Substitutions in a nanobody designed against the thioesterase PaaI

The target is PaaI, a bacterial acyl-coenzyme A thioesterase. The site is a stretch of beta strands and an adjoining loop, where small and nonpolar side chains lie among charged ones. All the structures and effects described here are computational predictions judged at the interface, and none is a measurement.

Target sequence: MDPNAAHQMFEADEASRALGIELVEAADGHAVARMKITSAMVNGHDIAHGGYLFLLADTTFACACNSHGPVTVAAGAEIDFVASARLGDELTATAAERTRYGRNGIYDVTVCRADGAVIAEFRGRSRVIGQKDKS

Starting nanobody: QVQLVESGGGLVQPGGSLRLSCVASGFTSGPIYMNWFRQAPGKEREFVAGVLLPVNILYYADSVKGRFTVSRDDAKNTVYLQMNSLKPEDTGVYYCKRQYVVLHDELWGQGTQVTVSS

Here is the predicted structure of the unmutated complex.
């Protein structure tokens, strides 16, 4: 029972915040985050490198699985790049819990542009390794 | 049968205002984009503005920022596009589009004509 665990984790996540990733919501196994594609993220054709898309999806997945409170880490992940993201695109990642079983969880993240076009599909597999202490 | 019904189009002078409505029926659950697109004669359909529900993230094309506003009335399952300071280049058929994020299911309305002319 720690409804702020994912937000606390994100506040300490300098890697995600350095890219301008903003956490919009994280609760009950879901999360929403957004990121704008900057000139530092694109190749010579103004197309975003997939690693930035992966990090956005991964951070959103981490917030979703940690929204339950216990300390939870990624055990595996996969991504499909459906369409290119370009310089200036405003991306939104939406993570949804598919299932939890024992210490494990499965989460899907969809990354979209503002117009709803799907940029990437991501699946993360989570594993609980601890619980947040209340003092 | 799920339908999107647009209304509020019409003829208006430059500098005028119109408010478009999009009523969505027969649907629940999940993150949804409710977006407005427009298409001028001989041109490609282009994104105008929209909202990601239920988190209520609003998006605007650069060409309409500061002039158009998206809002909603959850009780009526309606999304609005308030269009102020209209210009002749805003002329076109305006379409409401609903897209579920998870299911990738999209639905288009039939469109409503907006004409801005002196």
């Amino acid at each position: 029972m720690d409804p702020n665990a994912a937000h606390q984790m994100f506040e300490a996540d300098e890697a995600s915040r350095a890219l301008g990733i903003e956490l919009v919501e994280a609760a009950d196994g879901h999360a929403v985050a957004r990121m704008k594609i900057t000139s530092a993220m694109v190749n010579g054709h103004d197309i975003a490198h997939g690693g930035y898309l992966f990090l956005l999806a991964d951070t959103t997945f981490a917030c979703a699985c940690n929204s339950h409170g216990p300390v939870t880490v990624a055990a595996g992940a996969e991504i499909d790049f459906v369409a290119s993201a370009r310089l200036g695109d405003e991306l939104t990642a939406t993570a949804a819990e598919r299932t939890r079983y024992g210490r494990n969880g499965i989460y899907d993240v969809t990354v979209c542009r503002a117009d709803g076009a799907v940029i990437a599909e991501f699946r993360g597999r989570s594993r609980v390794i601890g619980q947040k202490d209340k003092s | 049968q799920v339908q999107l019904v647009e209304s509020g189009g019409g003829l208006v002078q430059p500098g005028g205002s119109l408010r478009l409505s999009c009523v969505a029926s027969g649907f629940t659950s999940g993150p949804i984009y409710m977006n407005w697109f427009r298409q001028a004669p001989g041109k490609e359909r282009e994104f105008v503005a929209g909202v990601l529900l239920p988190v209520n993230i609003l998006y605007y094309a650069d060409s309409v920022k500061g002039r158009f506003t998206v809002s909603r009335d959850d009780a009526k399952n309606t999304v609005y596009l308030q269009m102020n300071s209209l210009k002749p280049e805003d002329t076109g058929v305006y379409y409401c589009k609903r897209q579920y994020v998870v299911l990738h299911d999209e639905l288009w309305g039939q469109g409503t004509q907006v004409t801005v002319s002196s």

Numbering runs sequentially along each chain, without an antibody scheme. At the start, the nanobody's CDR2 lies over target V24, E25 and T92, while CDR1 reaches T94, C112 and the A114 to G116 loop. Framework residues F37 and F47 also meet that loop, and CDR3 contacts target T110, G116, V118 and E121. Each step modifies the best design so far, called the parent sequence.

The first step is V102E in CDR3, where the valine has no consistent contact with the target. The modelled interaction gets much stronger. E102 forms a salt bridge with target R98, and another appears between binder K65 and target E90. The gain probably comes from an idle position now reaching the target surface. V102E joins the parent sequence.

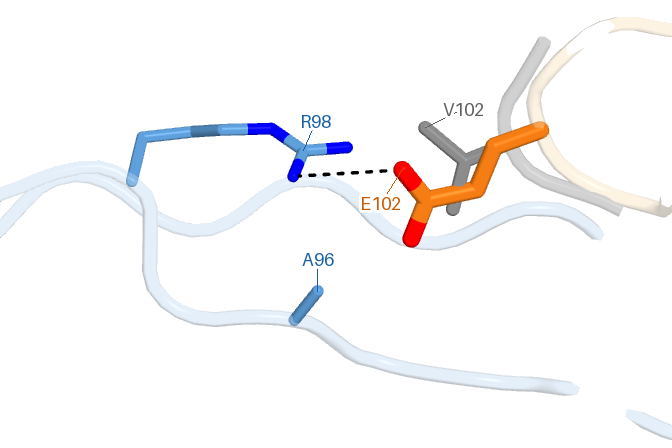
V102E near target A96 and R98, with the old side chain in gray, the new one in orange and target residues in blue. Throughout, dashed lines are the polar contacts of just the one model drawn; the text counts only contacts that most of the models share.

Next comes P31L in CDR1, whose proline rests against target T94. This variant scores below the parent and is dropped. Leucine touches the same threonine and finds no other partner, so it may give up proline's rigidity for nothing in return.

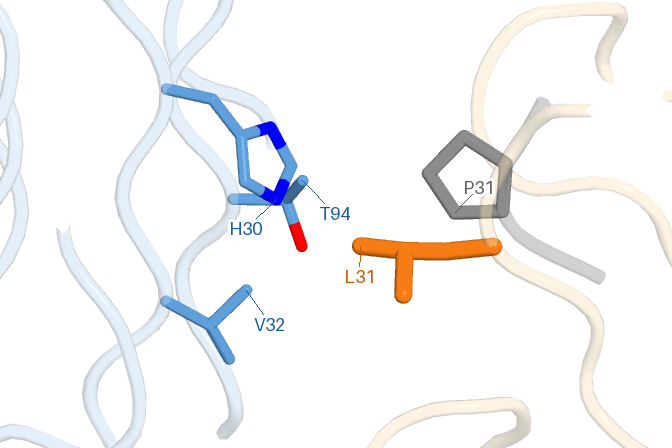
P31L with target H30, V32 and T94.

E102D shortens the CDR3 acid that pairs with target R98. The predicted interaction is essentially unchanged. Aspartate makes the same salt bridge, suggesting that the flexible arginine can accommodate either length. The parent keeps E102.

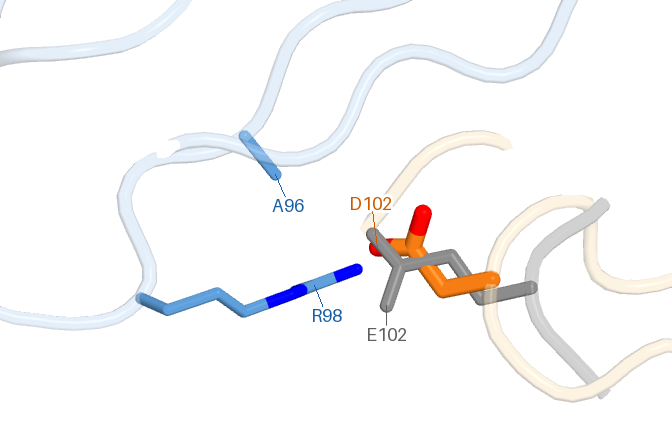
E102D beside target A96 and R98.

In CDR2, L52V replaces a leucine that leans on target T92. It underperforms badly in silico, and the nanobody can no longer be placed reliably on the target. Valine is shorter and branches next to the backbone, which could disturb the local fit, but there is no trustworthy complex to confirm that. L52 stays.

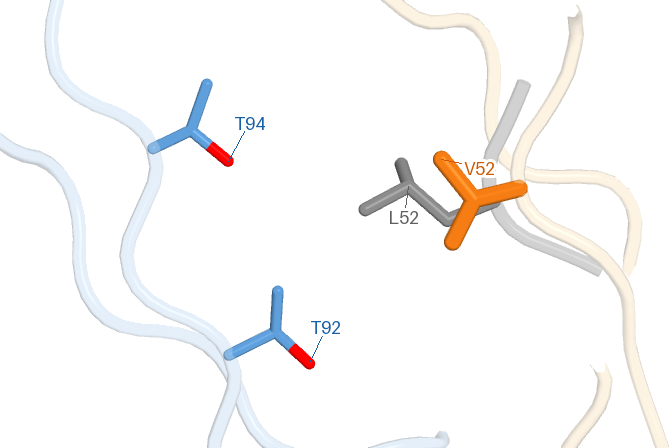
L52V overlaid on the parent's pose, with target T92 and T94.

E102L puts a hydrocarbon in place of the glutamate bridging to target R98. The variant scores about level with the parent, which retains E102. Leucine trades the salt bridge for contact with target A96. Charge therefore seems optional here: glutamate, aspartate and leucine each engage this patch, whereas valine does not.

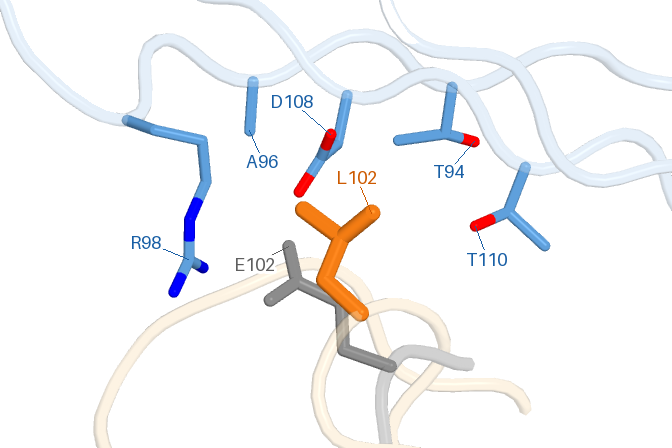
E102L among target T94, A96, R98, D108 and T110.

Y59R changes a CDR2 tyrosine that hydrogen bonds to target T92 and lies against A114. The modelled interaction gets far weaker, with no dependable binding arrangement. A flexible, charged arginine is probably a poor stand-in for a ring that covers a methyl group while holding a hydroxyl in place. Y59 is kept.

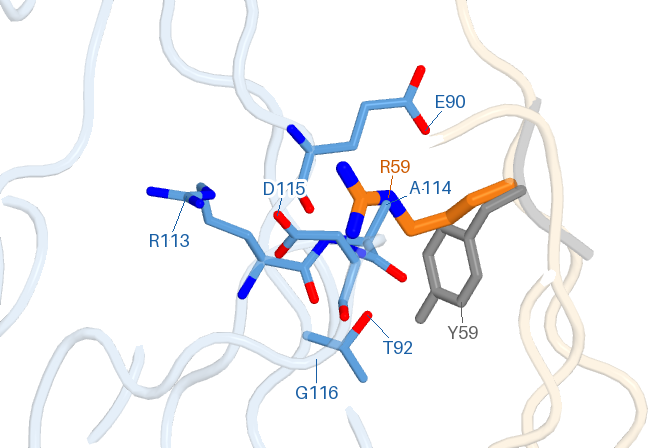
Y59R superimposed on the parent's pose, with target E90, T92 and the R113 to G116 loop.

L52Q tries a polar side chain in place of the CDR2 leucine touching target T92. It scores far below the parent and is discarded. The model again fails to settle on a complex. Glutamine has the length valine lacks, so reach alone seems insufficient, and leucine's shape and nonpolar character may both matter.

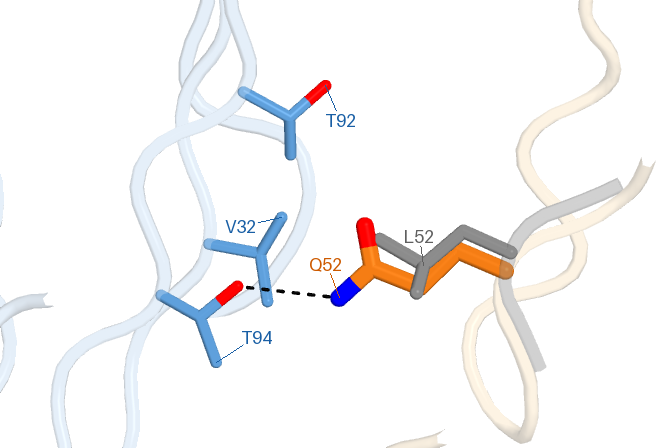
L52Q near target V32, T92 and T94.

The next step combines P31Y in CDR1 with D105V in CDR3. The proline contacts target T94, while the aspartate has no regular partner. Together they outperform the parent in silico. Y31 spreads across target H30, V32 and T94 and hydrogen bonds to E25, whereas V105 stays out of contact. Two interactions disappear: the bond from binder N35 to the target A114 backbone, and the salt bridge from binder K65 to target E90. The tyrosine's broad footprint is a plausible explanation, though this step cannot separate the two substitutions. Both are carried forward.

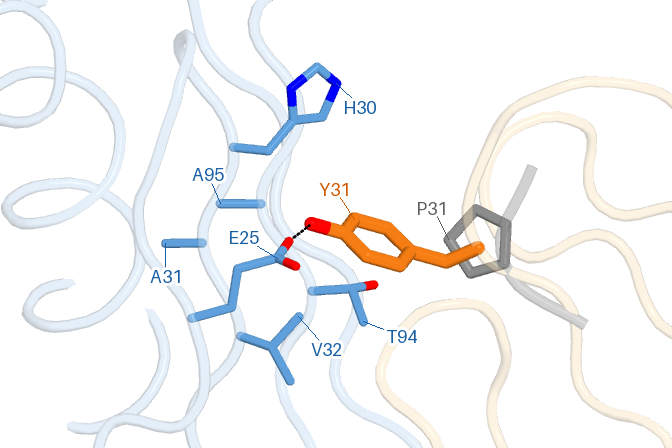
P31Y with target E25, H30, A31, V32, T94 and A95.

L52N and V101N are then made together. In the current parent, L52 only grazes target V32, T92 and T94, and V101 in CDR3 sits against T110. The pair is expected to hurt severely and is not kept. No credible docking emerges. Both substitutions put a polar amide where a nonpolar group was, but given the earlier results at position 52, the loss cannot be pinned on V101N.

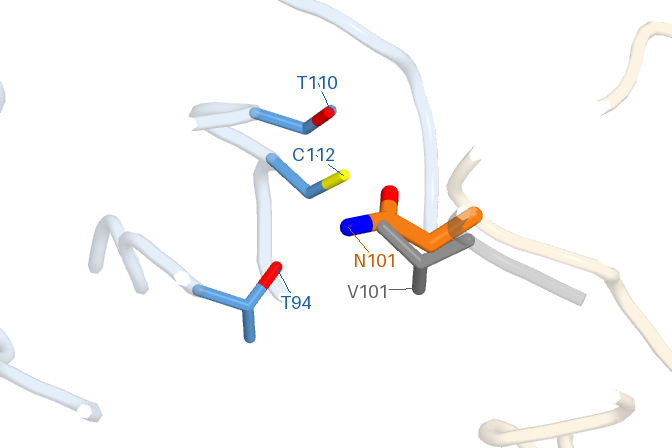
V101N laid onto the parent's pose, with target T94, T110 and C112.

Y31I replaces the tyrosine that bonds to target E25 and covers H30, V32 and T94. The predicted interaction weakens sharply. Isoleucine keeps H30 and T94 but loses E25 and V32. Binder Y33 and N35 gain bonds to the backbone of target R113 and A114, respectively, and binder L52 settles against T92, yet these do not compensate. This points to the ring and its hydroxyl as major contributors, and Y31 stays.

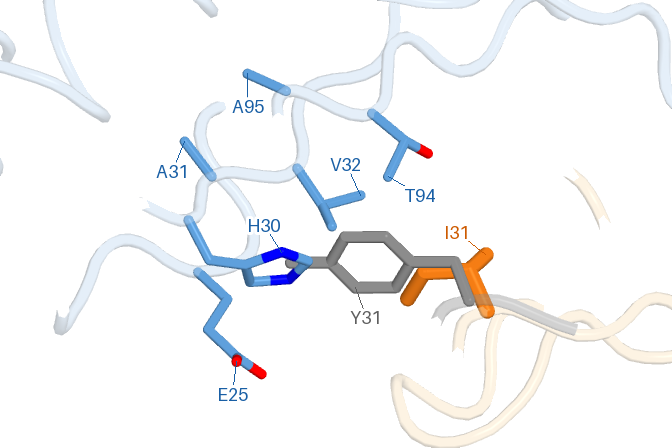
Y31I with target E25, H30, A31, V32, T94 and A95.

L52Y introduces an aromatic ring where leucine lightly brushes target V32, T92 and T94. The result scores well below the parent, a large loss. The tyrosine does contact T92 and hydrogen bond to T94, and binder V55 picks up target V24, so the contacts do not explain the drop. Leucine is retained, perhaps suiting the conformation of CDR2 in a way the alternatives do not.

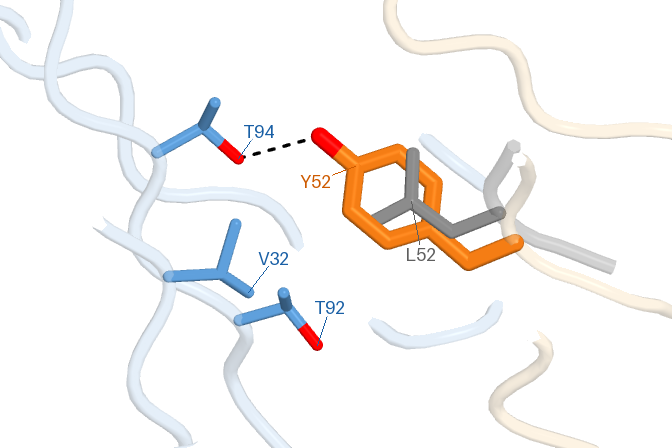
L52Y beside target V32, T92 and T94.

Y33S removes the CDR1 ring that lies over target C112 and G116. In silico it underperforms by a wide margin. Serine makes no lasting contact, and a new one between binder H104 and target E121 does not make up for it. Glycine leaves the target backbone exposed, a surface that tyrosine's flat ring probably fits well. The parent keeps Y33.

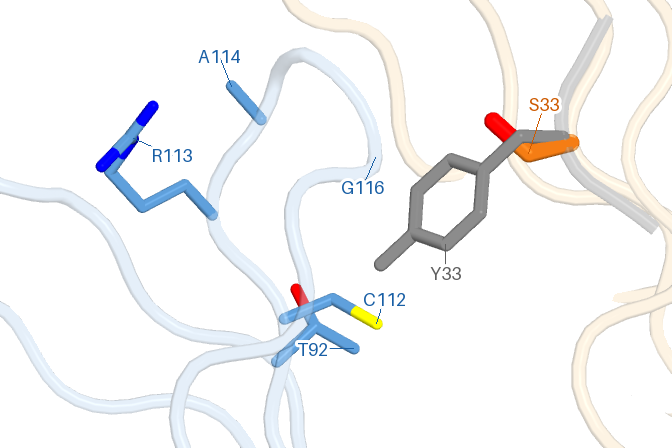
Y33S with target T92, C112, R113, A114 and G116.

Y100N alters a CDR3 residue that has no persistent contact with the target. The modelled interaction gets stronger, and the substitution enters the parent sequence. Asparagine makes no steady contact either, so the interface offers no direct explanation. An effect on the shape of CDR3 is one possibility.

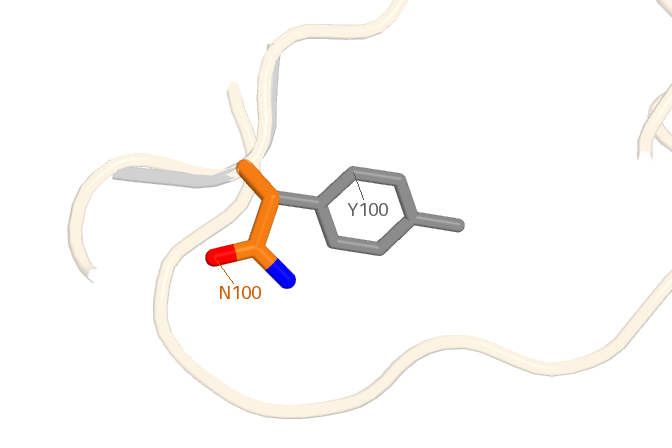
Y100N, with no target residue close enough to be drawn.

V55P changes the CDR2 valine resting on target E25. It is expected neither to help nor to hurt. Proline contacts target V24 and V32 as well as E25. Meanwhile binder Y31 gives up its bond to E25, bonds instead to the backbone of target A31 and A95, and leans on A95. The exchanges seem to balance, suggesting that the tyrosine has more than one usable partner. V55 remains.

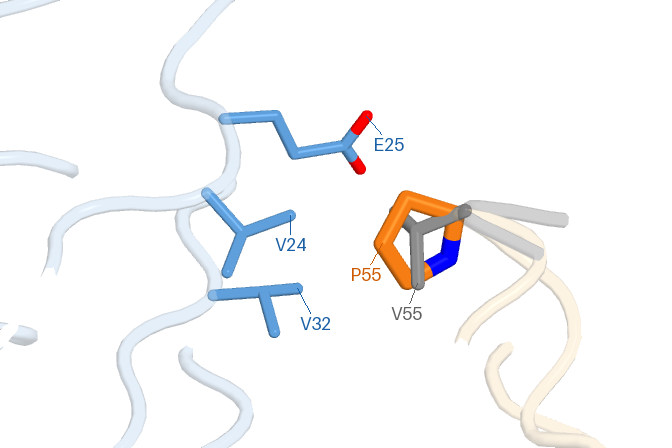
V55P with target V24, E25 and V32.

Y31R offers a positive charge in place of the tyrosine that bonds to target E25 and spans H30, V32 and T94. This scores far below the parent and yields no convincing complex. Although arginine could in principle pair with E25, it probably cannot reproduce the ring's fit over the neighboring residues. Y31 is kept.

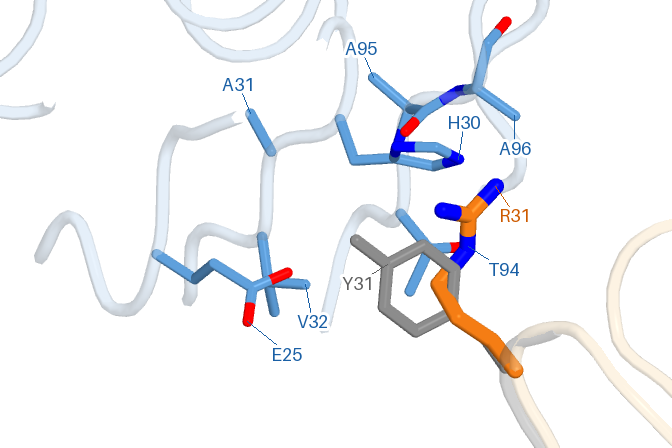
Y31R overlaid on the parent's pose, with target E25, H30, A31, V32, T94, A95 and A96.

I57L swaps isomers at a CDR2 position touching target V24 and R34. The modelled interaction holds about steady. Leucine keeps V24 and loses R34, which suggests that the nonpolar contact with V24 is enough here. The parent stays with I57.

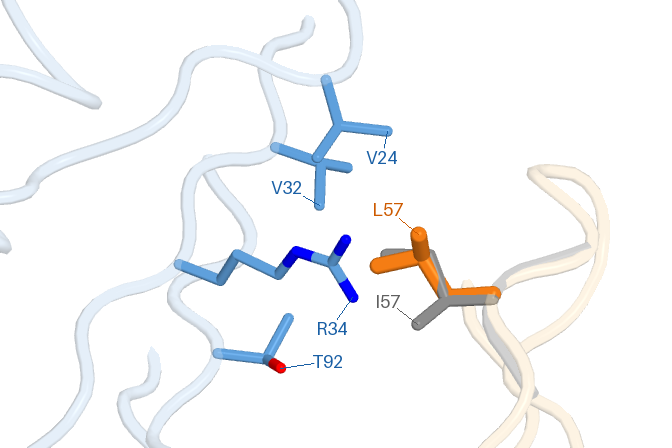
I57L among target V24, V32, R34 and T92.

Y31L and Y33W change two CDR1 tyrosines at once. The first meets target E25, H30, V32 and T94, and the second covers C112 and G116. The predicted interaction gets much weaker, and neither substitution is adopted. L31 holds only V32 and T94, W33 shifts to T92 and A114, and binder Y59 gains contact with target E90. Both tyrosines' footprints are disrupted, and either change could account for the loss.

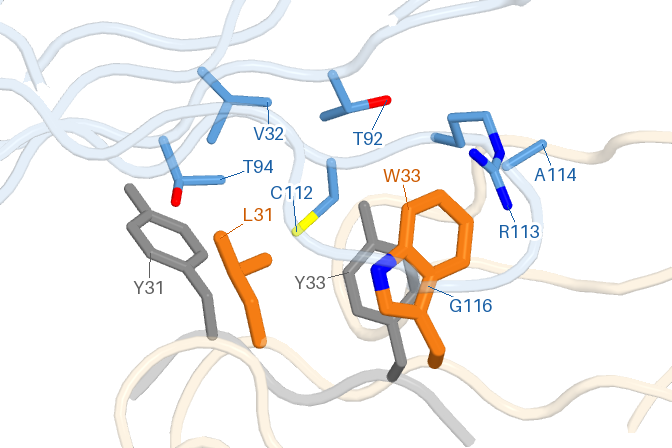
Y31L and Y33W with target V32, T92, T94, C112, R113, A114 and G116.

N35L in CDR1 is paired with V101I in CDR3. The asparagine hydrogen bonds to the backbone of target D115, and the valine contacts T110. This variant performs about as well as the parent in silico, so the parent stands. L35 merely skims target A114, D115 and G116, while I101 preserves the T110 contact. The backbone bond may be dispensable, unless a gain from isoleucine masks its loss.

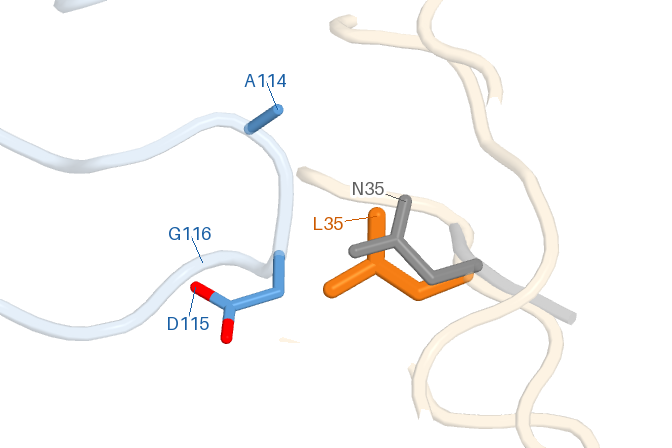
N35L next to target A114, D115 and G116.

The best design overall carries P31Y, Y100N, V102E and D105V. It scores far above the starting nanobody, and its interface is predicted with confidence.

Final sequence: QVQLVESGGGLVQPGGSLRLSCVASGFTSGYIYMNWFRQAPGKEREFVAGVLLPVNILYYADSVKGRFTVSRDDAKNTVYLQMNSLKPEDTGVYYCKRQNVELHVELWGQGTQVTVSS

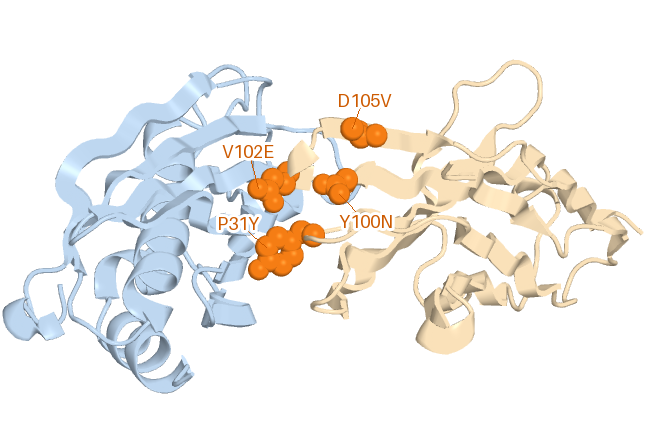
The final complex, with the target in pale blue, the nanobody in pale orange and side chains that differ from the start as orange spheres.

For this target, the predictions favor three binder tyrosines: Y31 across target H30, V32 and T94 with a hydrogen bond to E25, Y33 over C112 and G116, and Y59 against T92 and A114. They also favor leucine at binder position 52 despite its light contact, and a side chain at 102 that engages the target, either an acid for R98 or leucine for A96. Asparagine is preferred to tyrosine at 100 for reasons the contacts do not reveal. Binder F37, F47, K97 and Q99 meet the target's A114 to G116 loop and H104 bonds to E121, but these positions are untested.

Conservative nonpolar changes look tolerable at binder positions 55 and 57, and probably at 101. The predictions argue against aliphatic residues or arginine at 31, serine at 33, arginine at 59, and every replacement tried at 52. Extra contacts or a nearby opposite charge do not by themselves make a better modelled interface, and the site appears to reward side chains that fit its shape.